# Mutating a minibinder against bacterial phosphoserine phosphatase

The target, a bacterial phosphoserine phosphatase: MESNKKPIVALMYDFDKTLCTKDMQEYGFIPELGMTTADFWREANGLTDKDGMDGILAYMFMMVKMSRLHEVPITRQTLNKLGEGIEYFPGVKSWFDRISTYGESKGVQIEHYIVSSGVKEIIDGSEIAQFFKKIYACEFKYDYNGLIEWPKIAVNYTAKTQFLFRINKGVLDITTSSDKELNQYTPEVERRVPFSNMIYIGDGLTDVPCMKLVKVNGGQAIAVYNPEQENGINVAKNLIKDNRVNFACPANYEENSRLDNIVKTIIDKVKAVETLQRM

The starting binder, 93 residues long: MKELVREFLEKAKRAVETDDRRELKRLIQEGDFLDLEVNAVAEELPDDDDEEAEEREELIEDANEIMVYIFFLQLALSESNREELRRAIRRAE

In silico complex, binder last:
Amino acid sequence: MESNKKPIVALMYDFDKTLCTKDMQEYGFIPELGMTTADFWREANGLTDKDGMDGILAYMFMMVKMSRLHEVPITRQTLNKLGEGIEYFPGVKSWFDRISTYGESKGVQIEHYIVSSGVKEIIDGSEIAQFFKKIYACEFKYDYNGLIEWPKIAVNYTAKTQFLFRINKGVLDITTSSDKELNQYTPEVERRVPFSNMIYIGDGLTDVPCMKLVKVNGGQAIAVYNPEQENGINVAKNLIKDNRVNFACPANYEENSRLDNIVKTIIDKVKAVETLQRM
Amino acid sequence: MKELVREFLEKAKRAVETDDRRELKRLIQEGDFLDLEVNAVAEELPDDDDEEAEEREELIEDANEIMVYIFFLQLALSESNREELRRAIRRAE
Repeated sequence: MESNKKPIVALMYDFDKTLCTKDMQEYGFIPELGMTTADFWREANGLTDKDGMDGILAYMFMMVKMSRLHEVPITRQTLNKLGEGIEYFPGVKSWFDRISTYGESKGVQIEHYIVSSGVKEIIDGSEIAQFFKKIYACEFKYDYNGLIEWPKIAVNYTAKTQFLFRINKGVLDITTSSDKELNQYTPEVERRVPFSNMIYIGDGLTDVPCMKLVKVNGGQAIAVYNPEQENGINVAKNLIKDNRVNFACPANYEENSRLDNIVKTIIDKVKAVETLQRM
Repeated sequence: MKELVREFLEKAKRAVETDDRRELKRLIQEGDFLDLEVNAVAEELPDDDDEEAEEREELIEDANEIMVYIFFLQLALSESNREELRRAIRRAE
């Protein structure tokens, strides 16, 4: 029995409004630039609307430009420090160990991943960063002096699905060789994490392509909403109506929450299906 | 509420035995709505009164059963798992 290959269940999360209660820009990189939030986004959106610049590249370019124009240095360490101020939904800090422990008790290996359009360096500074096998998020290139210089990785909402295929095939790192391997045919039986073993957790507003990809291929897409906001449950009802998600529930990660029960039951299902297929 | 749960579970059990993909998809959606509503009612019940705490626990059990049948409907919708599911149901009978 110990020689049997354990199934892997991959949980993929958006970050903003999924694990933390606010959008990442509210944790303070814009005030560090000496701009109001409104002014920053007006300028960034202007690059998109007037010049056709990708929205993610636009905000990252604005960070570099304004850091230099206003002589406000932005380093990896200053961005990491902003991650210390993240406010989490209930139970998030204990969630990852609890779910991984549950998976081990059922003979299922659990992996956690971030797929976000937010700033990777801020997420890296979070209290929960150590739980993720990979954090796929927007990242800067730094100059010799450690200052942000250029976008290194930009994750727009349509590009997020690339990372699901990387997880599926086990081609996690971005290299010239891995991009070639990602495009090669891989038989379904050789896929490291089948889509049917994927759980995608997001707020449902910005993650539709990823949620649909997971759902259509037999995985589970879960929309979470902030129960303190009046519109949350109505968004959840619309996502169910449009067949975009498998489940919707409050963003509550505590033990015995609805989300806790759903995820644990999905793990049970994955194990049961594996057992049936061996028969 | 309990009658709606019973009716859903009966429909779901029968639908698992059929190849009606449209009915399977409809029931999954019905189950998702019912699951959301049952959990919302359960969360509003206080747990400091013996009668209401017992009702809350029963609603949670109902929601879990709804979820299990949603998974059975999903498996039945999958062609590769449909025959395996039918065999498992027959063995349990």

The site lay toward the target's C-terminus, where hydrophobic Ile240, Phe247, Ile262 and Ile266 sat among basic Lys237, Lys241, Arg258 and Lys269. The binder's second helix covered the area around target Ile240, and its third lay across target Phe247. All structures and effects on binding here were computed, not measured.

Each design was built on, and compared with, the best so far. This reference was initially the starting binder.

## A63E/F71E

By the model's reckoning, A63E/F71E was a far weaker binder than the reference. In binder helix 3, the Ala63 backbone had hydrogen-bonded to target Arg258, and Phe71 had rested against target Phe247, Thr265, Ile266 and Lys269. The variant could not be placed reliably. Burying a carboxylate in that largely hydrophobic patch was plausibly costly, though either mutation could have been responsible.

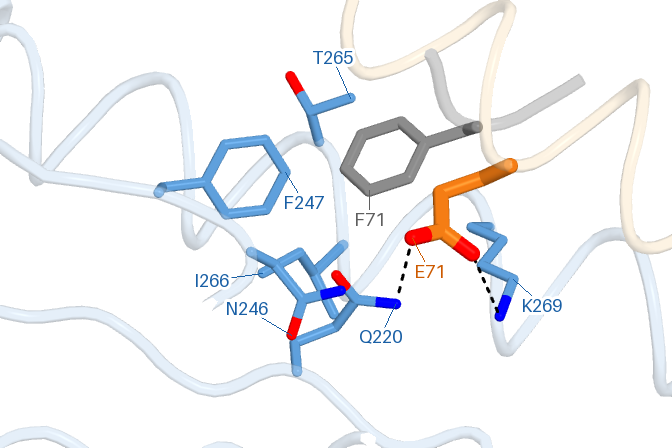
F71E, with the old side chain gray, the new one orange and target residues, including Phe247, Ile266 and Lys269, blue. Dashes in these pictures mark polar contacts in a single prediction; the description keeps to bonds found in a majority of the models.

## E58D/N64A

With E58D/N64A, the binder was predicted to hold the target much more loosely. In its third helix, Glu58 had made no lasting contact, while Asn64 had hydrogen-bonded to target Arg258. No convincing binding mode emerged. Losing the polar amide seemed the likelier cause, but aspartate also suits helices less well than glutamate.

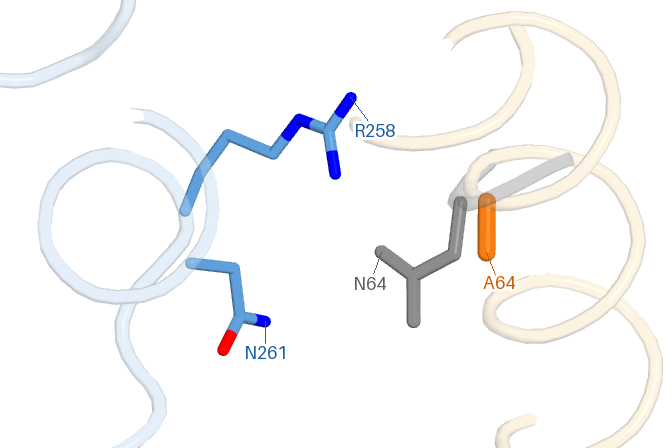
N64A, overlaid on the reference pose, beside target Arg258 and Asn261.

## F33Q/N39K

Computed affinity fell steeply with F33Q/N39K. In binder helix 2, Phe33 had lain against target Lys237, Ile240 and Lys241, and Asn39 against target Arg258. The variant's position was uncertain. Glutamine may have offered too little hydrophobic surface, and lysine may have been repelled by the arginine.

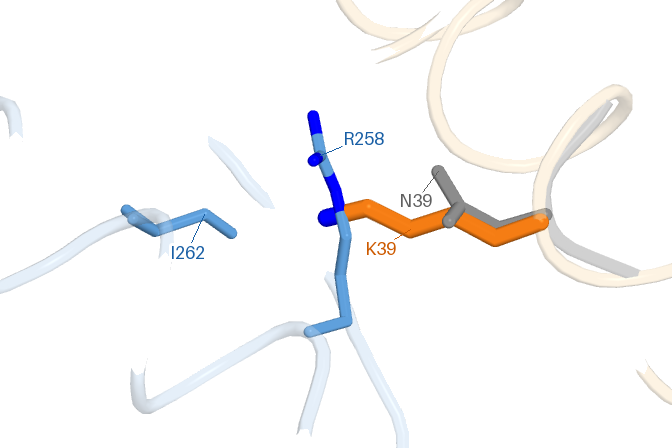
N39K, superposed on the reference pose, with target Arg258 and Ile262.

## F33Y/A63V

F33Y/A63V was expected to bind far more weakly than the reference. The binder gained a hydroxyl on the ring facing target Ile240, and a branched side chain where its backbone had met target Arg258. Both could have caused crowding, but there was no dependable structure in which to check.

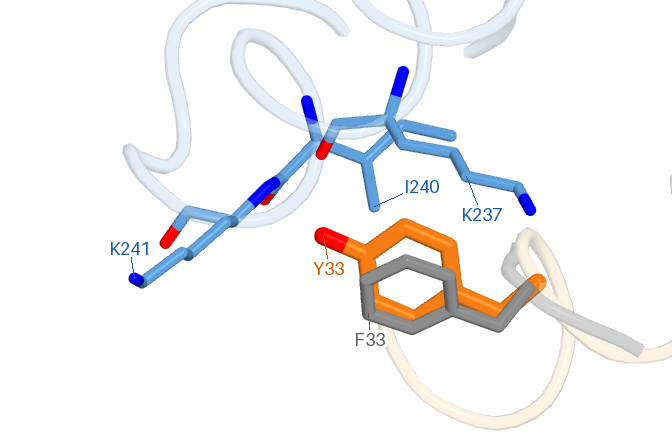
F33Y, laid onto the reference pose, among target Lys237, Ile240 and Lys241.

## Q29D/N64H

Q29D/N64H made predicted binding much weaker. Gln29, in binder helix 2, had hydrogen-bonded to the backbone of target Ile240 and Lys241, which a shorter aspartate might not reach. Histidine meanwhile replaced the binder's amide beside target Arg258 with a bulkier ring. The model could not settle how this variant sat.

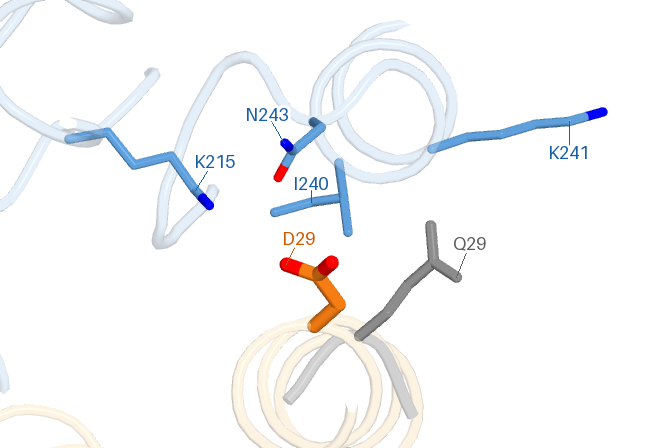
Q29D near target Lys215, Ile240, Lys241 and Asn243.

## F33R/N64M

The model judged F33R/N64M a much poorer binder than the reference. Arginine brought positive charge to where binder Phe33 had touched target Lys237 and Lys241, and methionine removed the amide that had bonded to target Arg258. Repulsion was a reasonable guess, although the new contacts could not be trusted.

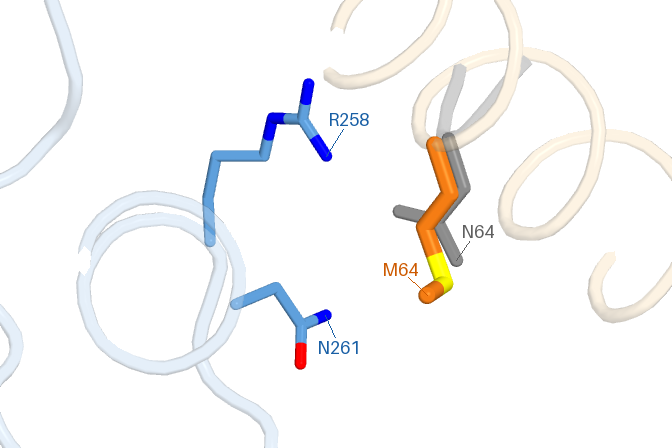
N64M, overlaid on the reference pose, with target Arg258 and Asn261.

## F33Y/I70M

F33Y/I70M was modelled as binding far more loosely, with no well-defined complex. Ile70, in binder helix 3, had leaned on target Phe247, and flexible methionine may have fitted less snugly. Tyrosine at binder position 33 had now featured in two large losses, suggesting that its hydroxyl was unwelcome near target Ile240, though neither design isolated it.

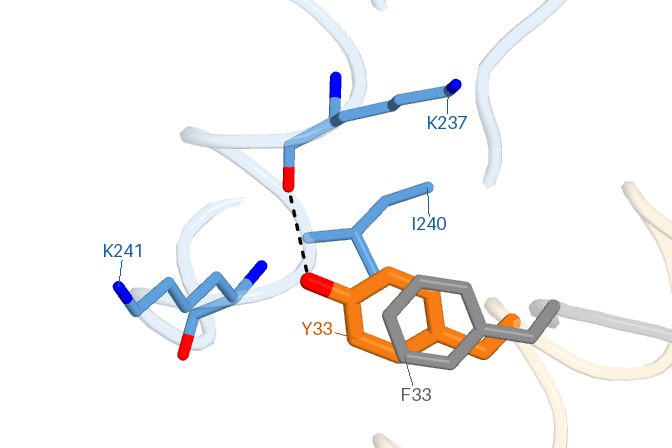
F33Y beside target Lys237, Ile240 and Lys241.

## F33N/D35Y

Predicted affinity dropped sharply for F33N/D35Y. Asp35, in binder helix 2, had formed a salt bridge with target Arg258 that tyrosine could not make, and asparagine was a small, polar substitute for the ring over target Ile240. Either loss might explain why the binder found no clear resting place.

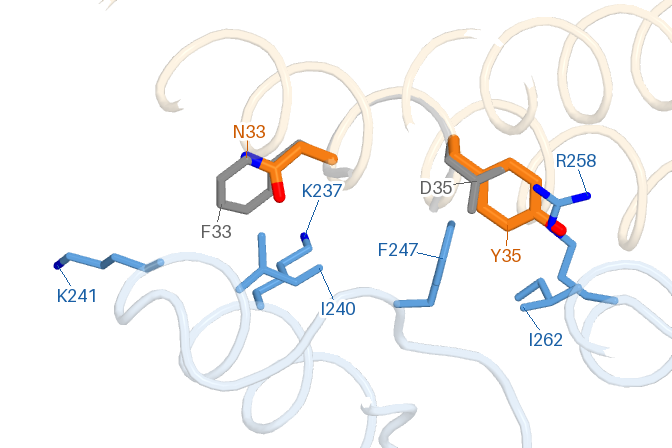
D35Y and F33N, superposed on the reference pose, with target Ile240, Phe247, Arg258 and their neighbours.

## M67Q/N81S

For M67Q/N81S, expected binding was far below the reference's. Met67, in binder helix 3, had nestled among target Phe247, Arg258, Ile262 and Thr265, whereas the binder's loop residue Asn81 had only grazed target Val273 and Gln277. The new arrangement was unresolved, but a polar amide in the methionine's greasy niche was the more natural suspect.

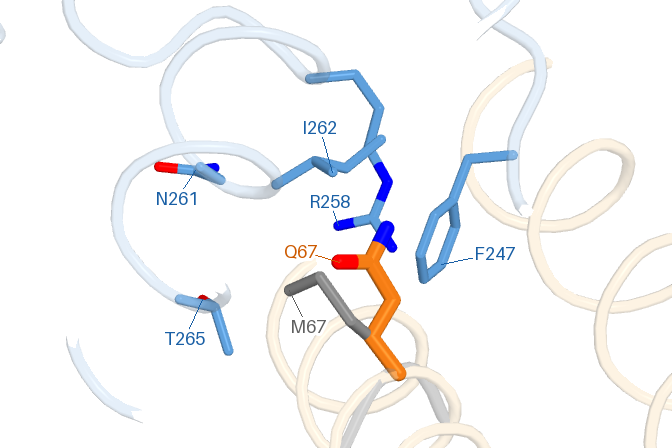
M67Q, laid onto the reference pose, with target residues including Phe247, Ile262 and Thr265.

## F33L/F71R

F33L/F71R greatly weakened modelled binding and left the binder's orientation in doubt. Leucine kept binder position 33 hydrophobic, but arginine put a charge where binder Phe71 had met target Phe247 and Ile266, next to the already positive Lys269. That made arginine the likelier culprit. The starting binder remained the reference.

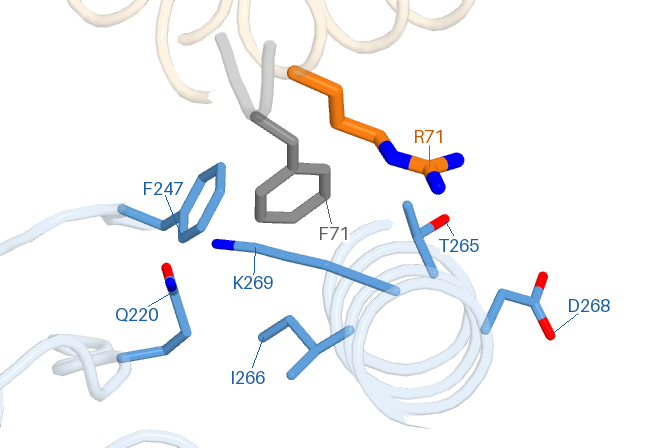
F71R with target residues including Phe247, Ile266, Asp268 and Lys269.

## F33L/N39Y

By the model's estimate, F33L/N39Y was a stronger binder, and it became the reference. Binder Leu33 touched target Lys237, Ile240 and Lys241, just as phenylalanine had. Binder Tyr39 kept the asparagine's contact with target Arg258 and also reached target Pro250. Aromatic rings stack well on both proline and arginine, which may explain the gain, although the mutations were not separated. The result also pointed to F71R as the trouble in the previous design.

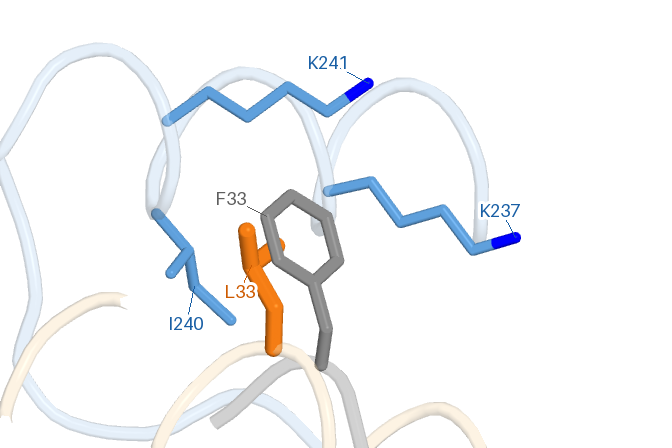
F33L against target Lys237, Ile240 and Lys241.

## L75Y/S80H

L75Y/S80H was predicted to bind about as tightly as the reference and was not kept. In binder helix 3, Tyr75 retained the leucine's contact with target Val273 and added target Leu276. In the following loop, His80 lost the serine's faint contact with target Gln277. This edge of the interface seemed tolerant, unless the effects cancelled.

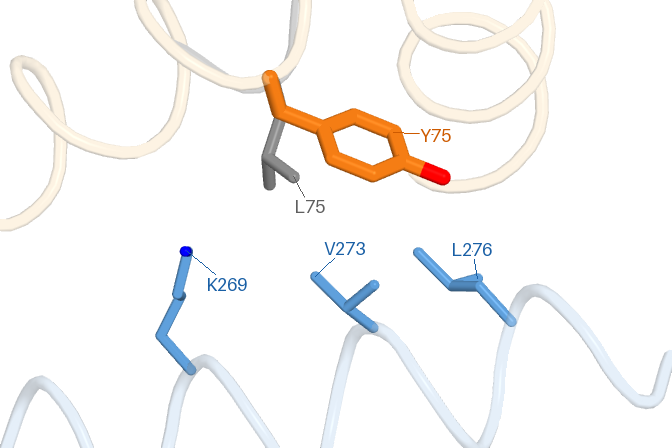
L75Y with target Lys269, Val273 and Leu276.

## Q29H/D32Q

Computed affinity improved with Q29H/D32Q, and both mutations were carried forward. Binder His29 preserved the hydrogen bonding to the backbone of target Ile240 and Lys241, and now also lay against that lysine. A helical turn along, binder Asp32 had touched target Ile240 and Asn246, while Gln32 touched only the asparagine. The ring's extra packing may have helped, as may removing a charge from beside the isoleucine.

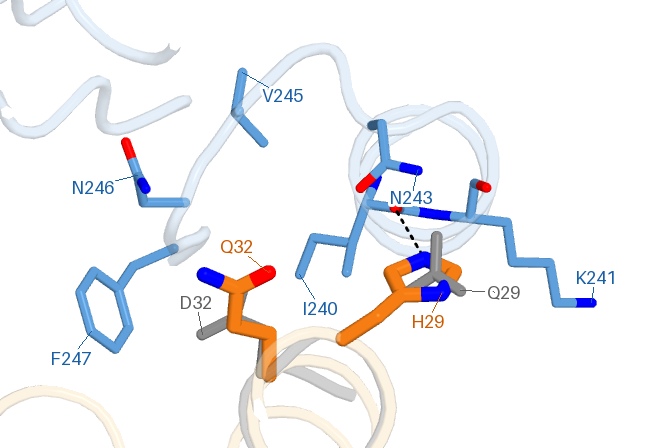
Q29H and D32Q with target residues including Ile240, Lys241 and Asn246.

## L36F/Q74E

L36F/Q74E was expected to bind more strongly than the reference, and replaced it. In binder helix 2, Phe36 kept the leucine's contacts with target Ile233, Ala236, Lys237 and Ile240 and extended to Tyr225 and Ala248, apparently filling that hollow better. In binder helix 3, Glu74 kept the glutamine's hydrogen bond to target Gln220 and added a salt bridge to target Lys269. Elsewhere, binder Asp35 and Glu84 gained contacts with target Phe247 and Leu276, respectively. Both packing and charge pairing could have contributed.

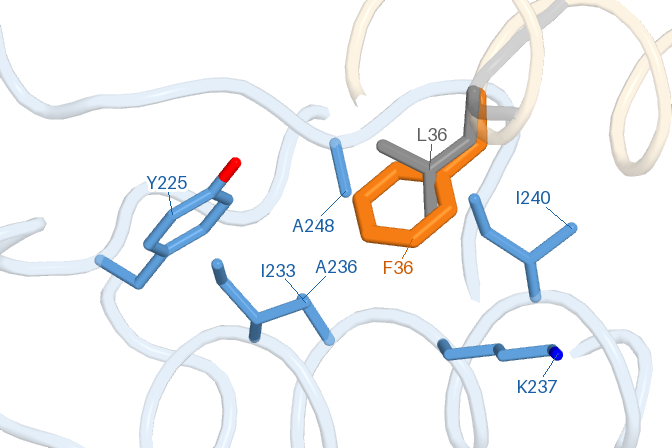
L36F among target Tyr225, Ile233, Ala236, Lys237, Ile240 and Ala248.

## N64Q/M67L

N64Q/M67L left predicted binding about the same, so the reference stood. Binder Gln64 hydrogen-bonded to target Thr265 in place of Arg258, and binder Leu67 met target Phe247, Ile262 and Thr265, as methionine had. Binder Asp35 lost touch with target Phe247. In this background, neither the asparagine's particular hydrogen bond nor the methionine itself appeared essential.

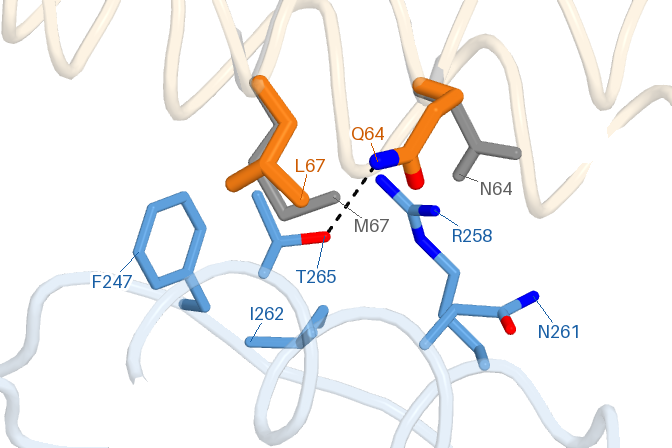
M67L and N64Q with target Phe247, Arg258, Asn261, Ile262 and Thr265.

## V16I/A40E

The model rated V16I/A40E roughly as good a binder as the reference, and it was not adopted. Position 16, in binder helix 1, made no consistent target contact with either side chain. In binder helix 2, Glu40 brushed target Ile233 and Lys237, which alanine had not engaged, but it formed no salt bridge and probably added little.

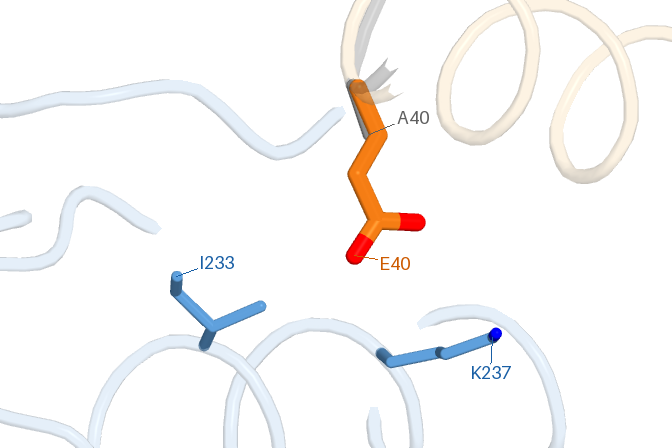
A40E near target Ile233 and Lys237.

## The best design

The best design carried Q29H/D32Q/F33L/L36F/N39Y/Q74E. It was predicted to bind far better than the starting binder, with a confidently modelled interface.

Its sequence: MKELVREFLEKAKRAVETDDRRELKRLIHEGQLLDFEVYAVAEELPDDDDEEAEEREELIEDANEIMVYIFFLELALSESNREELRRAIRRAE

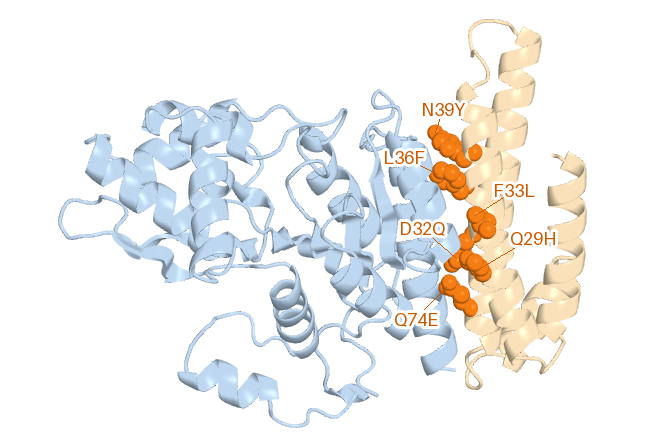
The whole final complex, with the target pale blue, the binder pale orange and the mutated side chains as orange spheres.

## What this target wants from a binder

The predictions favored a hydrophobic centre built from two binder helices. On helix 2, that meant leucine at 33 over target Ile240, phenylalanine at 36 reaching target Tyr225 and Ala248, and tyrosine at 39 against target Pro250 and Arg258. On helix 3, it meant methionine or leucine at 67, isoleucine at 70 and phenylalanine at 71, gathered around target Phe247.

Around that centre, they favored acids facing the target's bases: binder Asp35, Glu37 and Glu74 paired with target Arg258, Lys237 and Lys269, respectively. Polar side chains suited binder positions 29 (histidine, bonded to the target backbone), 32 (glutamine) and 64 (asparagine or glutamine). The mutations tried at binder positions 16, 40, 75 and 80 made little predicted difference.

The predictions argued against polar or charged groups at binder positions 33, 67 and 71, added positive charge near the target's lysines and arginine, and loss of the acid at 35 or the amide at 64. Because every design changed two residues, these preferences for individual positions remain inferences.